Biochemist: The target is LolD, a lipoprotein-releasing system ATP-binding protein from Chloroflexota: MAELLVQIEDVSKEYIAGAVRVIALQEISLTVERGEFLAIVGPSGSGKTTLLNLIGALDRPTRGRVVVDGIDLGALRGDRLADFRRERIGFVFQLFHLVPDLTALENVMLPLIPYRRQLKFNLEQRARALLEAVGLGNRMRHLPGQLSGGEQQRVAIARALIGNPRLLLADEPTGNLDSQTGKEIVELLRRLNREQGLTVIVTTHNPEIVAWSDRVVRLRDGRIVTA

The starting nanobody is: EVQLVESGGGLVQPGGSLTLSCAASGFDFSSNNIAWYRQAPGKKRELVAGINSEGDALYMDSVKGRFTISRDNAKNSVYLQMNSLRAEDTAVYYCATAIPVDDDSGDDDDYEKLWGQGTLVTVSS

In silico complex, binder last:
């Protein structure tokens, strides 16, 4: 059997919104192999972001089990869960979520700044190398307001990689970008996947990502739809 | 019927060349992004090269410099020119694209993958 990085076993997720119970995911089972580039597709409200948040340990399932990199996320709590996210998982968001008062370099370093004394490597040196790898070697001192949307997403990608994760989760990574800039981001993600063996899971409406993904999983009304 | 059909596979000696074709029918090819994949015996299907609707190409490192992808929208076709072939290029080659999912009411644009049936390339002396 191929080595699995992500195993989702009969997962459901419910939220309380005011007086209403919202069922976001129902009986989701899915596996993702190491080095896979997987696209998750579906209409708005189908549960894509919810599923990505569960895989990324940003939220917990109501029922079922999520295993990432051999670790049952349900067995982790508090600081250990936060340590796991920091060490194993990178996140990229549609709206970038850069801190506007920090430079590109400072944004990339930020996830590991509180742990700087414990690191076995030079944090600033790694952050500079990542910014160069995403094509921003001459933009390290710029604030987010001085960067294009594509440049901001490249900073966000570099930030997501600062911990040297095995898994990159990208929520609509081209959704706020024009067509040409979106193509450049897709090429960057695909390169990282192939050159670094990085497992990538992308939620998307972008047909170029779908066309170039190794596998596509479709969600509808919180369920995986078999093609 | 929406289809992709590959052709041009065959037996070739190491160092030789082949051109694969992917012909599309049943949809407007000019707006689609097309990819070539291959599957060697006992291995997973892997991306080889892609070309977007504007003609920009992407190549995996294993084929860069040896393979060239191109498109001819008037013929609804994409081509993969394979040069300097090696034994490890032996595989079934597939073309693929994203096609719109049949619309449910209220849905945003959504896509799934359409695959061709494949064409065999064998590189052997």
């Amino acid at each position: 059997m191929a080595e699995l990085l992500v195993q989702i076993e009969d997962v459901s997720k419910e939220y309380i919104a005011g007086a209403v119970r919202v069922i976001a995911l129902q009986e989701i089972s899915l596996t993702v192999e190491r080095g896979e580039f997987l696209a998750i597709v579906g209409p708005s409200g189908s549960g894509k972001t919810t599923l990505l948040n569960l895989i990324g340990a940003l939220d917990r399932p109501t029922r079922g089990r999520v295993v990432v990199d051999g670790i049952d996320l349900g067995a982790l709590r508090g600081d250990r869960l936060a340590d796991f996210r920091r060490e194993r998982i990178g996140f990229v968001f549609q709206l970038f979520h850069l801190v506007p008062d920090l430079t590109a370099l400072e944004n990339v370093m930020l996830p590991l700044i509180p742990y700087r004394r414990q690191l076995k490597f030079n944090l600033e040196q790694r952050a500079r190398a990542l910014l160069e790898a995403v094509g921003l070697g001459n933009r390290m001192r710029h604030l987010p307001g001085q960067l294009s949307g594509g440049e901001q997403q490249r900073v966000a990608i570099a930030r997501a990689l600062i911990g040297n994760p095995r898994l990159l989760l990208a929520d609509e990574p081209t959704g706020n970008l024009d067509s040409q800039t979106g193509k450049e981001i897709v090429e960057l993600l695909r390169r990282l996947n192939r050159e670094q063996g990085l497992t990538v899971i992308v939620t998307t409406h972008n047909p170029e990502i779908v066309a170039w993904s190794d596998r596509v999983v479709r969600l509808r009304d919180g369920r995986i739809v078999t093609a | 019927e929406v289809q992709l059909v590959e052709s041009g596979g065959g037996l070739v000696q190491p160092g030789g060349s082949l051109t694969l074709s992917c012909a599309a029918s049943g949809f407007d090819f000019s707006s689609n992004n097309i990819a070539w994949y291959r599957q060697a015996p006992g291995k997973k299907r892997e991306l080889v090269a892609g070309i977007n609707s504007e003609g920009d190409a992407l190549y995996m490192d294993s084929v860069k410099g040896r393979f060239t992808i191109s498109r001819d929208n008037a013929k609804n076709s994409v081509y993969l020119q394979m040069n300097s072939l090696r034994a490890e290029d032996t595989a079934v080659y597939y073309c693929a694209t994203a096609i719109p999912v049949d619309d449910d009411s209220g849905d945003d644009d959504d896509y799934e993958k359409l695959w061709g049936q494949g064409t065999l390339v064998t590189v052997s002396s």

How does it sit?

Structural biologist: With each chain numbered sequentially, CDR1, CDR2 and framework residues cover the target helices bearing Glu187 and Trp212, while CDR3 reaches the target's Gly42 and Arg218. Every structure and outcome here comes from computation, not from an assay.

Biochemist: Each round builds on the reference, the best design so far. Explain what Asp109→Thr does to binding. This CDR3 residue's backbone hydrogen-bonds to target His205.

Structural biologist: It leaves predicted binding about unchanged, so Asp109 stays. Thr109 only grazes His205, but binder Asp108 settles against it, perhaps compensating.

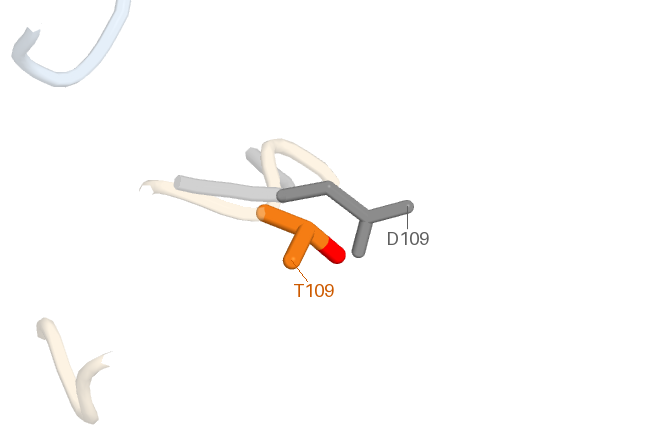
Asp109→Thr, with the old side chain gray and the new orange; target residues, blue in close-ups, are too distant to appear here. Each close-up shows one of several predicted models, with close polar atoms joined by dashes; the text follows the consensus of the predictions, so the two can differ.

Biochemist: Could Ile34→Met weaken the interaction? This CDR1 residue just brushes target Trp212.

Structural biologist: Unlikely; it is predicted to strengthen it and becomes the reference. Met34's backbone hydrogen-bonds to Trp212, so the side chain may help by positioning the main chain.

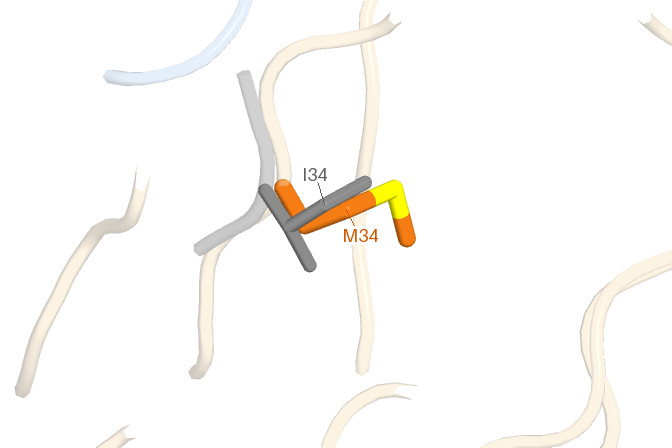
Ile34→Met, with no target residue near enough to draw.

Biochemist: CDR3's Lys113 hydrogen-bonds to the target backbone at Val210, Ala211 and Ser213, and touches Val216. Any binding benefit from Lys113→Leu?

Structural biologist: None. It's a large predicted liability, and no reliable pose emerges. Lysine's ammonium group probably caps carbonyls exposed at the helix end, which leucine cannot do.

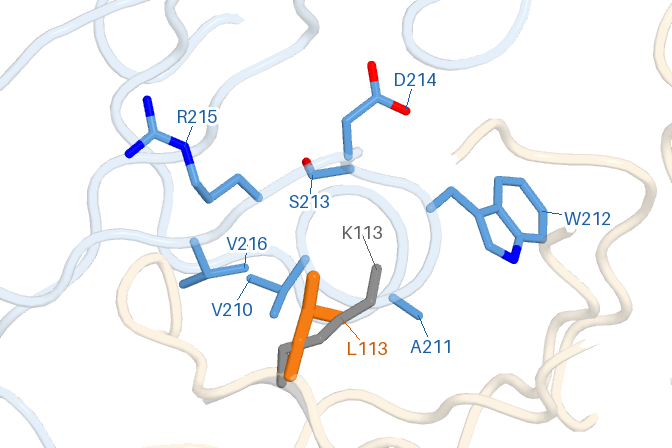
Lys113→Leu laid onto the earlier pose, beside target residues Val210 through Val216.

Biochemist: Asp108 in CDR3 rests against target His205. Were the binder to carry Asp108→Tyr, how would it fare?

Structural biologist: Better than the reference, by prediction, so it carries forward. Tyr108 has no lasting target contact. Binder Asp109 trades its His205 bond for a backbone bond to target Gly42 and contact with Pro43, while binder Asp110 loses its Gly42 bond and Lys113 its packing against target Ala211. The gain may come from loop rearrangement.

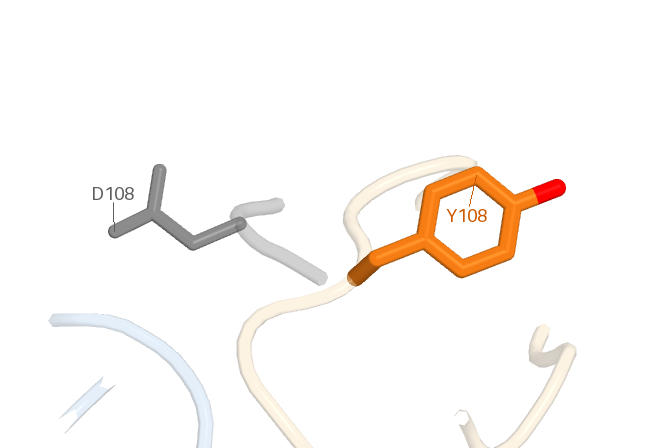
Asp108→Tyr, with the old binder laid onto the new pose.

Biochemist: CDR2's Asn52 hydrogen-bonds to target Glu208 and touches Trp212; CDR3's Ala98 lies against target Val210 and Ala211. How do Asn52→Tyr and Ala98→Lys together affect recognition?

Structural biologist: Predicted recognition suffers badly, with no dependable placement of the binder. Both swaps add bulk at close contacts, so crowding is plausible, but neither can be singled out.

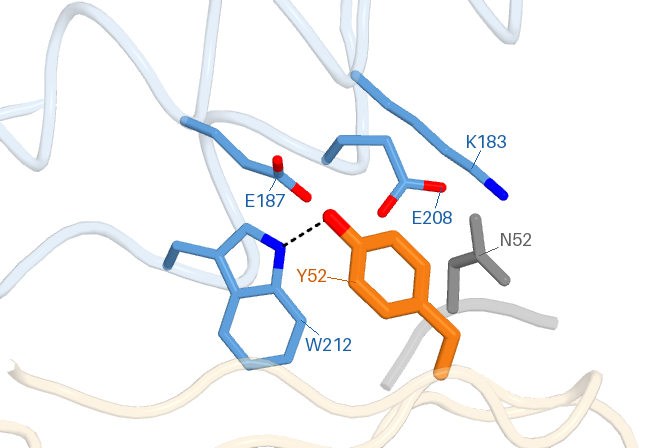
Asn52→Tyr, with target Lys183, Glu187, Glu208 and Trp212.

Biochemist: Val101 in CDR3 leans on target Arg218. Classify binding after Val101→Asp as increased, decreased or unchanged.

Structural biologist: Sharply decreased in the prediction, and the pose is uncertain. A salt bridge might seem attractive, but valine may cover arginine's hydrocarbon stem, and this loop is already very acidic.

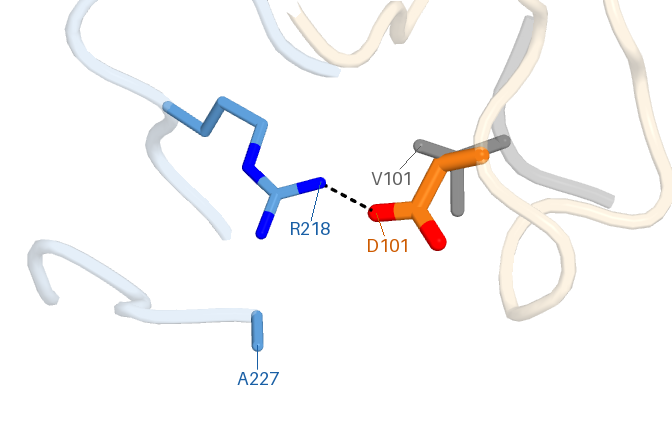
Val101→Asp, with target Arg218 and Ala227.

Biochemist: Explain what Ala35→Phe does. This CDR1 alanine lightly touches target Ala211 and Trp212.

Structural biologist: It greatly impairs modelled binding, leaving no trustworthy pose. There is probably room for a methyl group but not a ring.

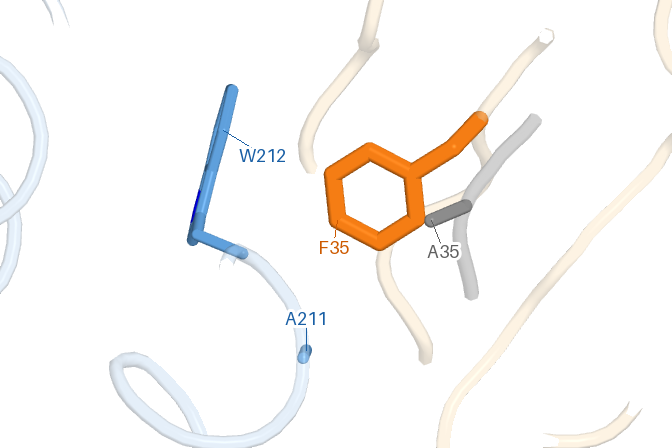
Ala35→Phe, with target Ala211 and Trp212.

Biochemist: Could Asn52→His alone weaken the interaction, given asparagine's contacts with target Glu208 and Trp212?

Structural biologist: Yes, it is expected to weaken it severely, and the binder finds no convincing position. Histidine can hydrogen-bond, but its ring may not fit where the small amide does.

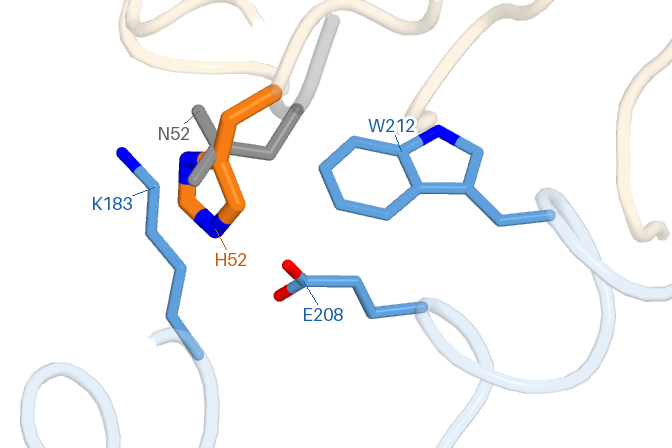
Asn52→His, with target Lys183, Glu208 and Trp212.

Biochemist: CDR2's Leu58 sits against target Glu187 and Trp212. Any benefit from Leu58→Phe?

Structural biologist: None; it's a major computed liability. Phe58 keeps both partners, but binder Asn52 loses hold of target Glu208, and binder Asp109 loses its bond to target Gly42. The ring may nudge the interface out of register.

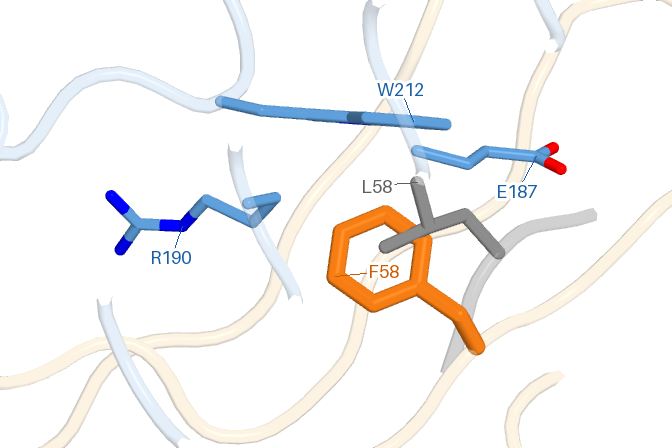
Leu58→Phe, with target Glu187, Arg190 and Trp212.

Biochemist: With that same leucine beside target Glu187 and Trp212, how would Leu58→Arg fare?

Structural biologist: Far worse than the reference, by prediction, with no credible pose despite the nearby opposite charge. Both swaps here suggest that the site needs leucine's size and shape.

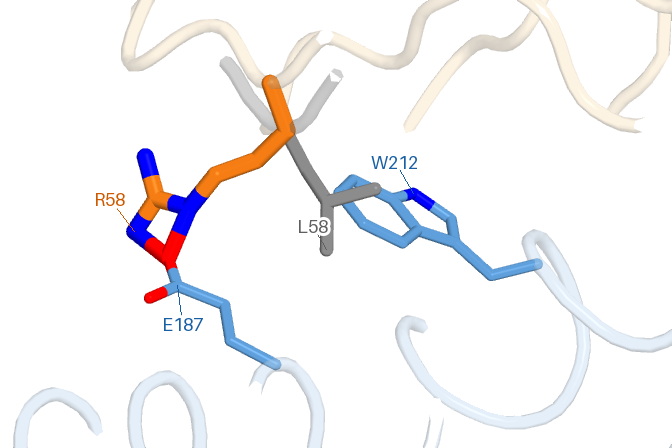
Leu58→Arg, with target Glu187 and Trp212.

Biochemist: Asn33 in CDR1 touches target Glu208. I wonder how Asn33→Pro affects recognition.

Structural biologist: Predicted recognition improves, giving a new reference. Pro33 contacts target Pro207, Glu208 and Ala211. Binder Tyr37 gains packing against target Trp212, and binder Ala98 against target Pro207, while Asp109 returns from target Gly42 and Pro43 to His205. Proline's nonpolar ring probably suits this helix face and may stiffen CDR1.

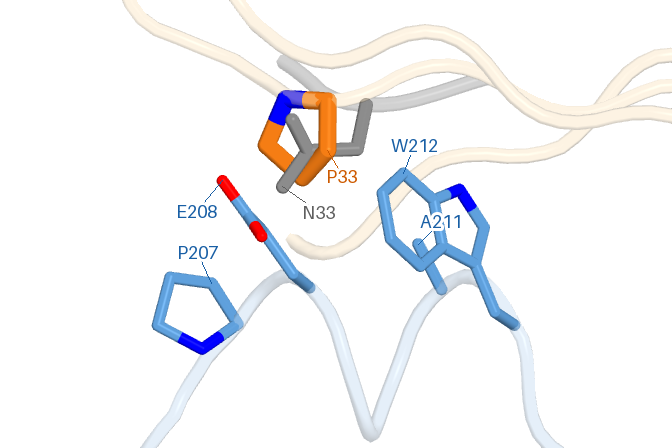
Asn33→Pro, with target Pro207, Glu208, Ala211 and Trp212.

Biochemist: Classify Asn32→Ser with Met34→Leu. In CDR1, Asn32 has no persistent target contact, while Met34's backbone bonds to target Trp212.

Structural biologist: Computed binding is increased, and both are kept. Ser32 still lacks a steady partner and Leu34 retains the bond, so the contacts don't explain the gain or which swap supplies it.

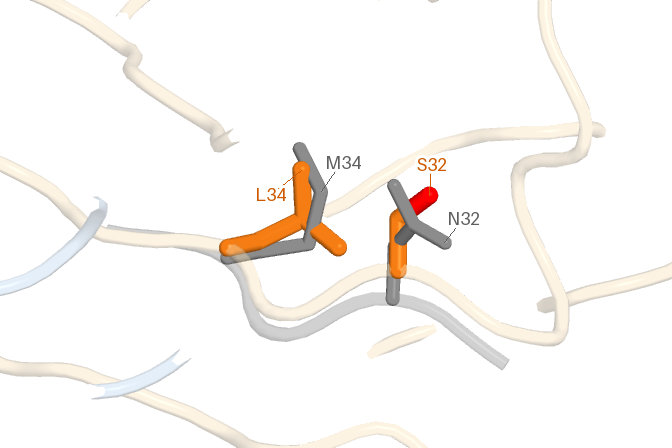
Met34→Leu and Asn32→Ser, with no target residue near enough to draw.

Biochemist: Binder Asn52 now touches target Glu208 and Trp212 without the hydrogen bond. Explain what Asn52→Leu does.

Structural biologist: It strongly impairs predicted binding. Leu52 keeps both contacts and adds target Lys183, which also forms a salt bridge with binder Asp56. Binder Tyr37 gains a bond to target Trp212's backbone, while binder Leu47 loses contact with that residue. Despite the additions, this charged neighbourhood seems to prefer a small polar side chain.

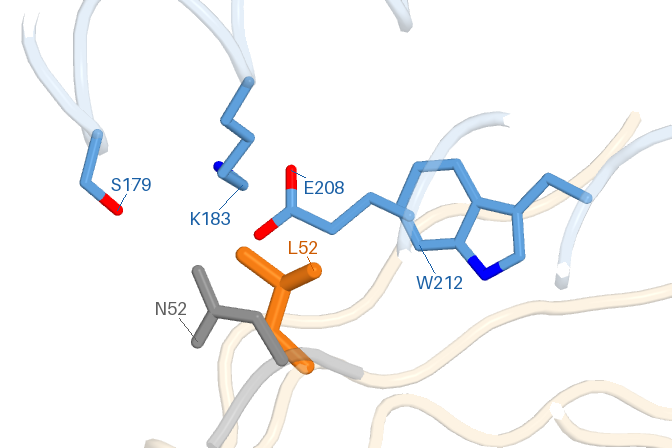
Asn52→Leu, with target Ser179, Lys183, Glu208 and Trp212.

Biochemist: Could Leu34→Met with Lys113→Ile weaken the interaction? Leu34 bonds to target Trp212, and Lys113 to the backbone of target Val210, Ala211 and Ser213.

Structural biologist: Yes, the predicted weakening is large. Met34 keeps its bond; Ile113 touches target Val210 and Val216 but loses lysine's hydrogen bonds. That loss is a plausible cause, echoing Lys113→Leu, though this round doesn't separate the swaps.

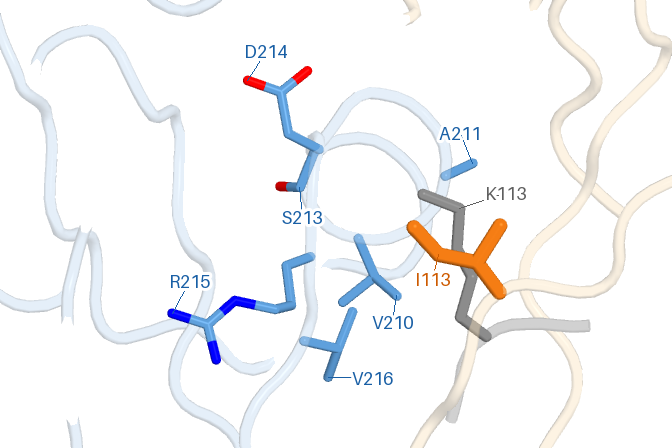
Lys113→Ile, with target residues including Val210, Ala211, Ser213 and Val216.

Biochemist: CDR2's Ala57 skims target Lys183 and Glu187. Any benefit from Ala57→Pro?

Structural biologist: No predicted benefit or harm, so Ala57 stays. Pro57 has no steady contact, and there was probably little to lose.

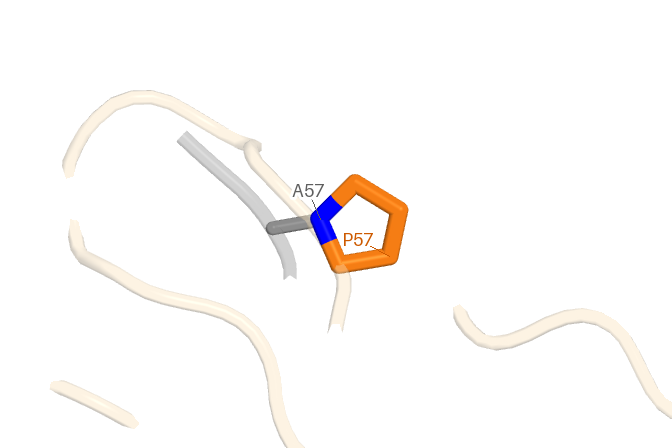
Ala57→Pro, with no target residue near enough to draw.

Biochemist: Ile51 in CDR2 scarcely reaches target Trp212. How would Ile51→Met fare?

Structural biologist: It is expected to be on par with the reference, which stands. Met51 is just as peripheral to Trp212, which may explain the tolerance.

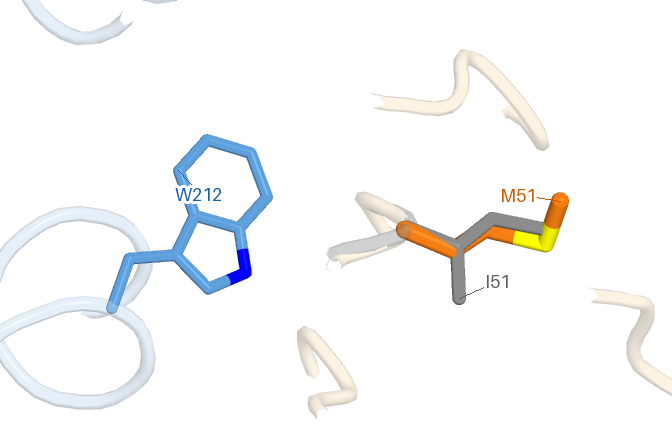
Ile51→Met, with target Trp212.

Biochemist: Which design is best overall?

Structural biologist: The one carrying Asn32→Ser, Asn33→Pro, Ile34→Leu and Asp108→Tyr. Its interface is confidently modelled, and it is predicted to bind far better than the start: EVQLVESGGGLVQPGGSLTLSCAASGFDFSSSPLAWYRQAPGKKRELVAGINSEGDALYMDSVKGRFTISRDNAKNSVYLQMNSLRAEDTAVYYCATAIPVDDDSGDYDDYEKLWGQGTLVTVSS

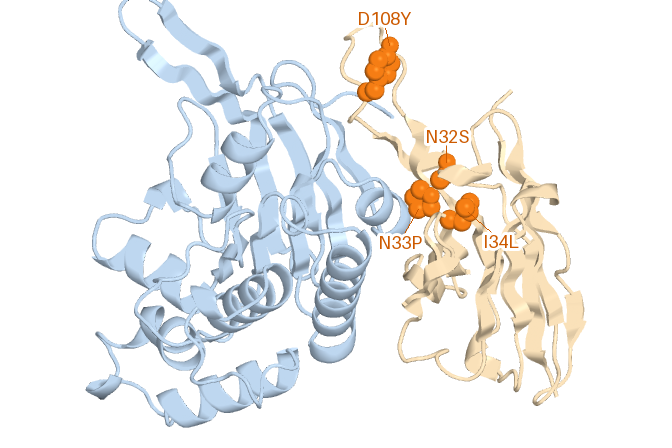
The final complex, target pale blue and binder pale orange, with side chains that differ from the start as orange spheres.

Biochemist: What does this target want from a binder?

Structural biologist: The predictions favor a close fit around the target's Pro207 to Ser213. On the binder, that means lysine at 113 to bond to the helix end, proline at 33, a small polar asparagine at 52, leucine at 58, and alanine at 35 and perhaps 98. Further out, they favor valine at 101 against target Arg218. Tyrosine at 108, and serine at 32 together with leucine at 34, seem to help indirectly, while 51 and 57 tolerate the swaps tried.

They disfavor hydrophobic replacements for Lys113, extra bulk at 35, 52 or 58, and charges at 58 or 101, even where an opposite charge lies nearby.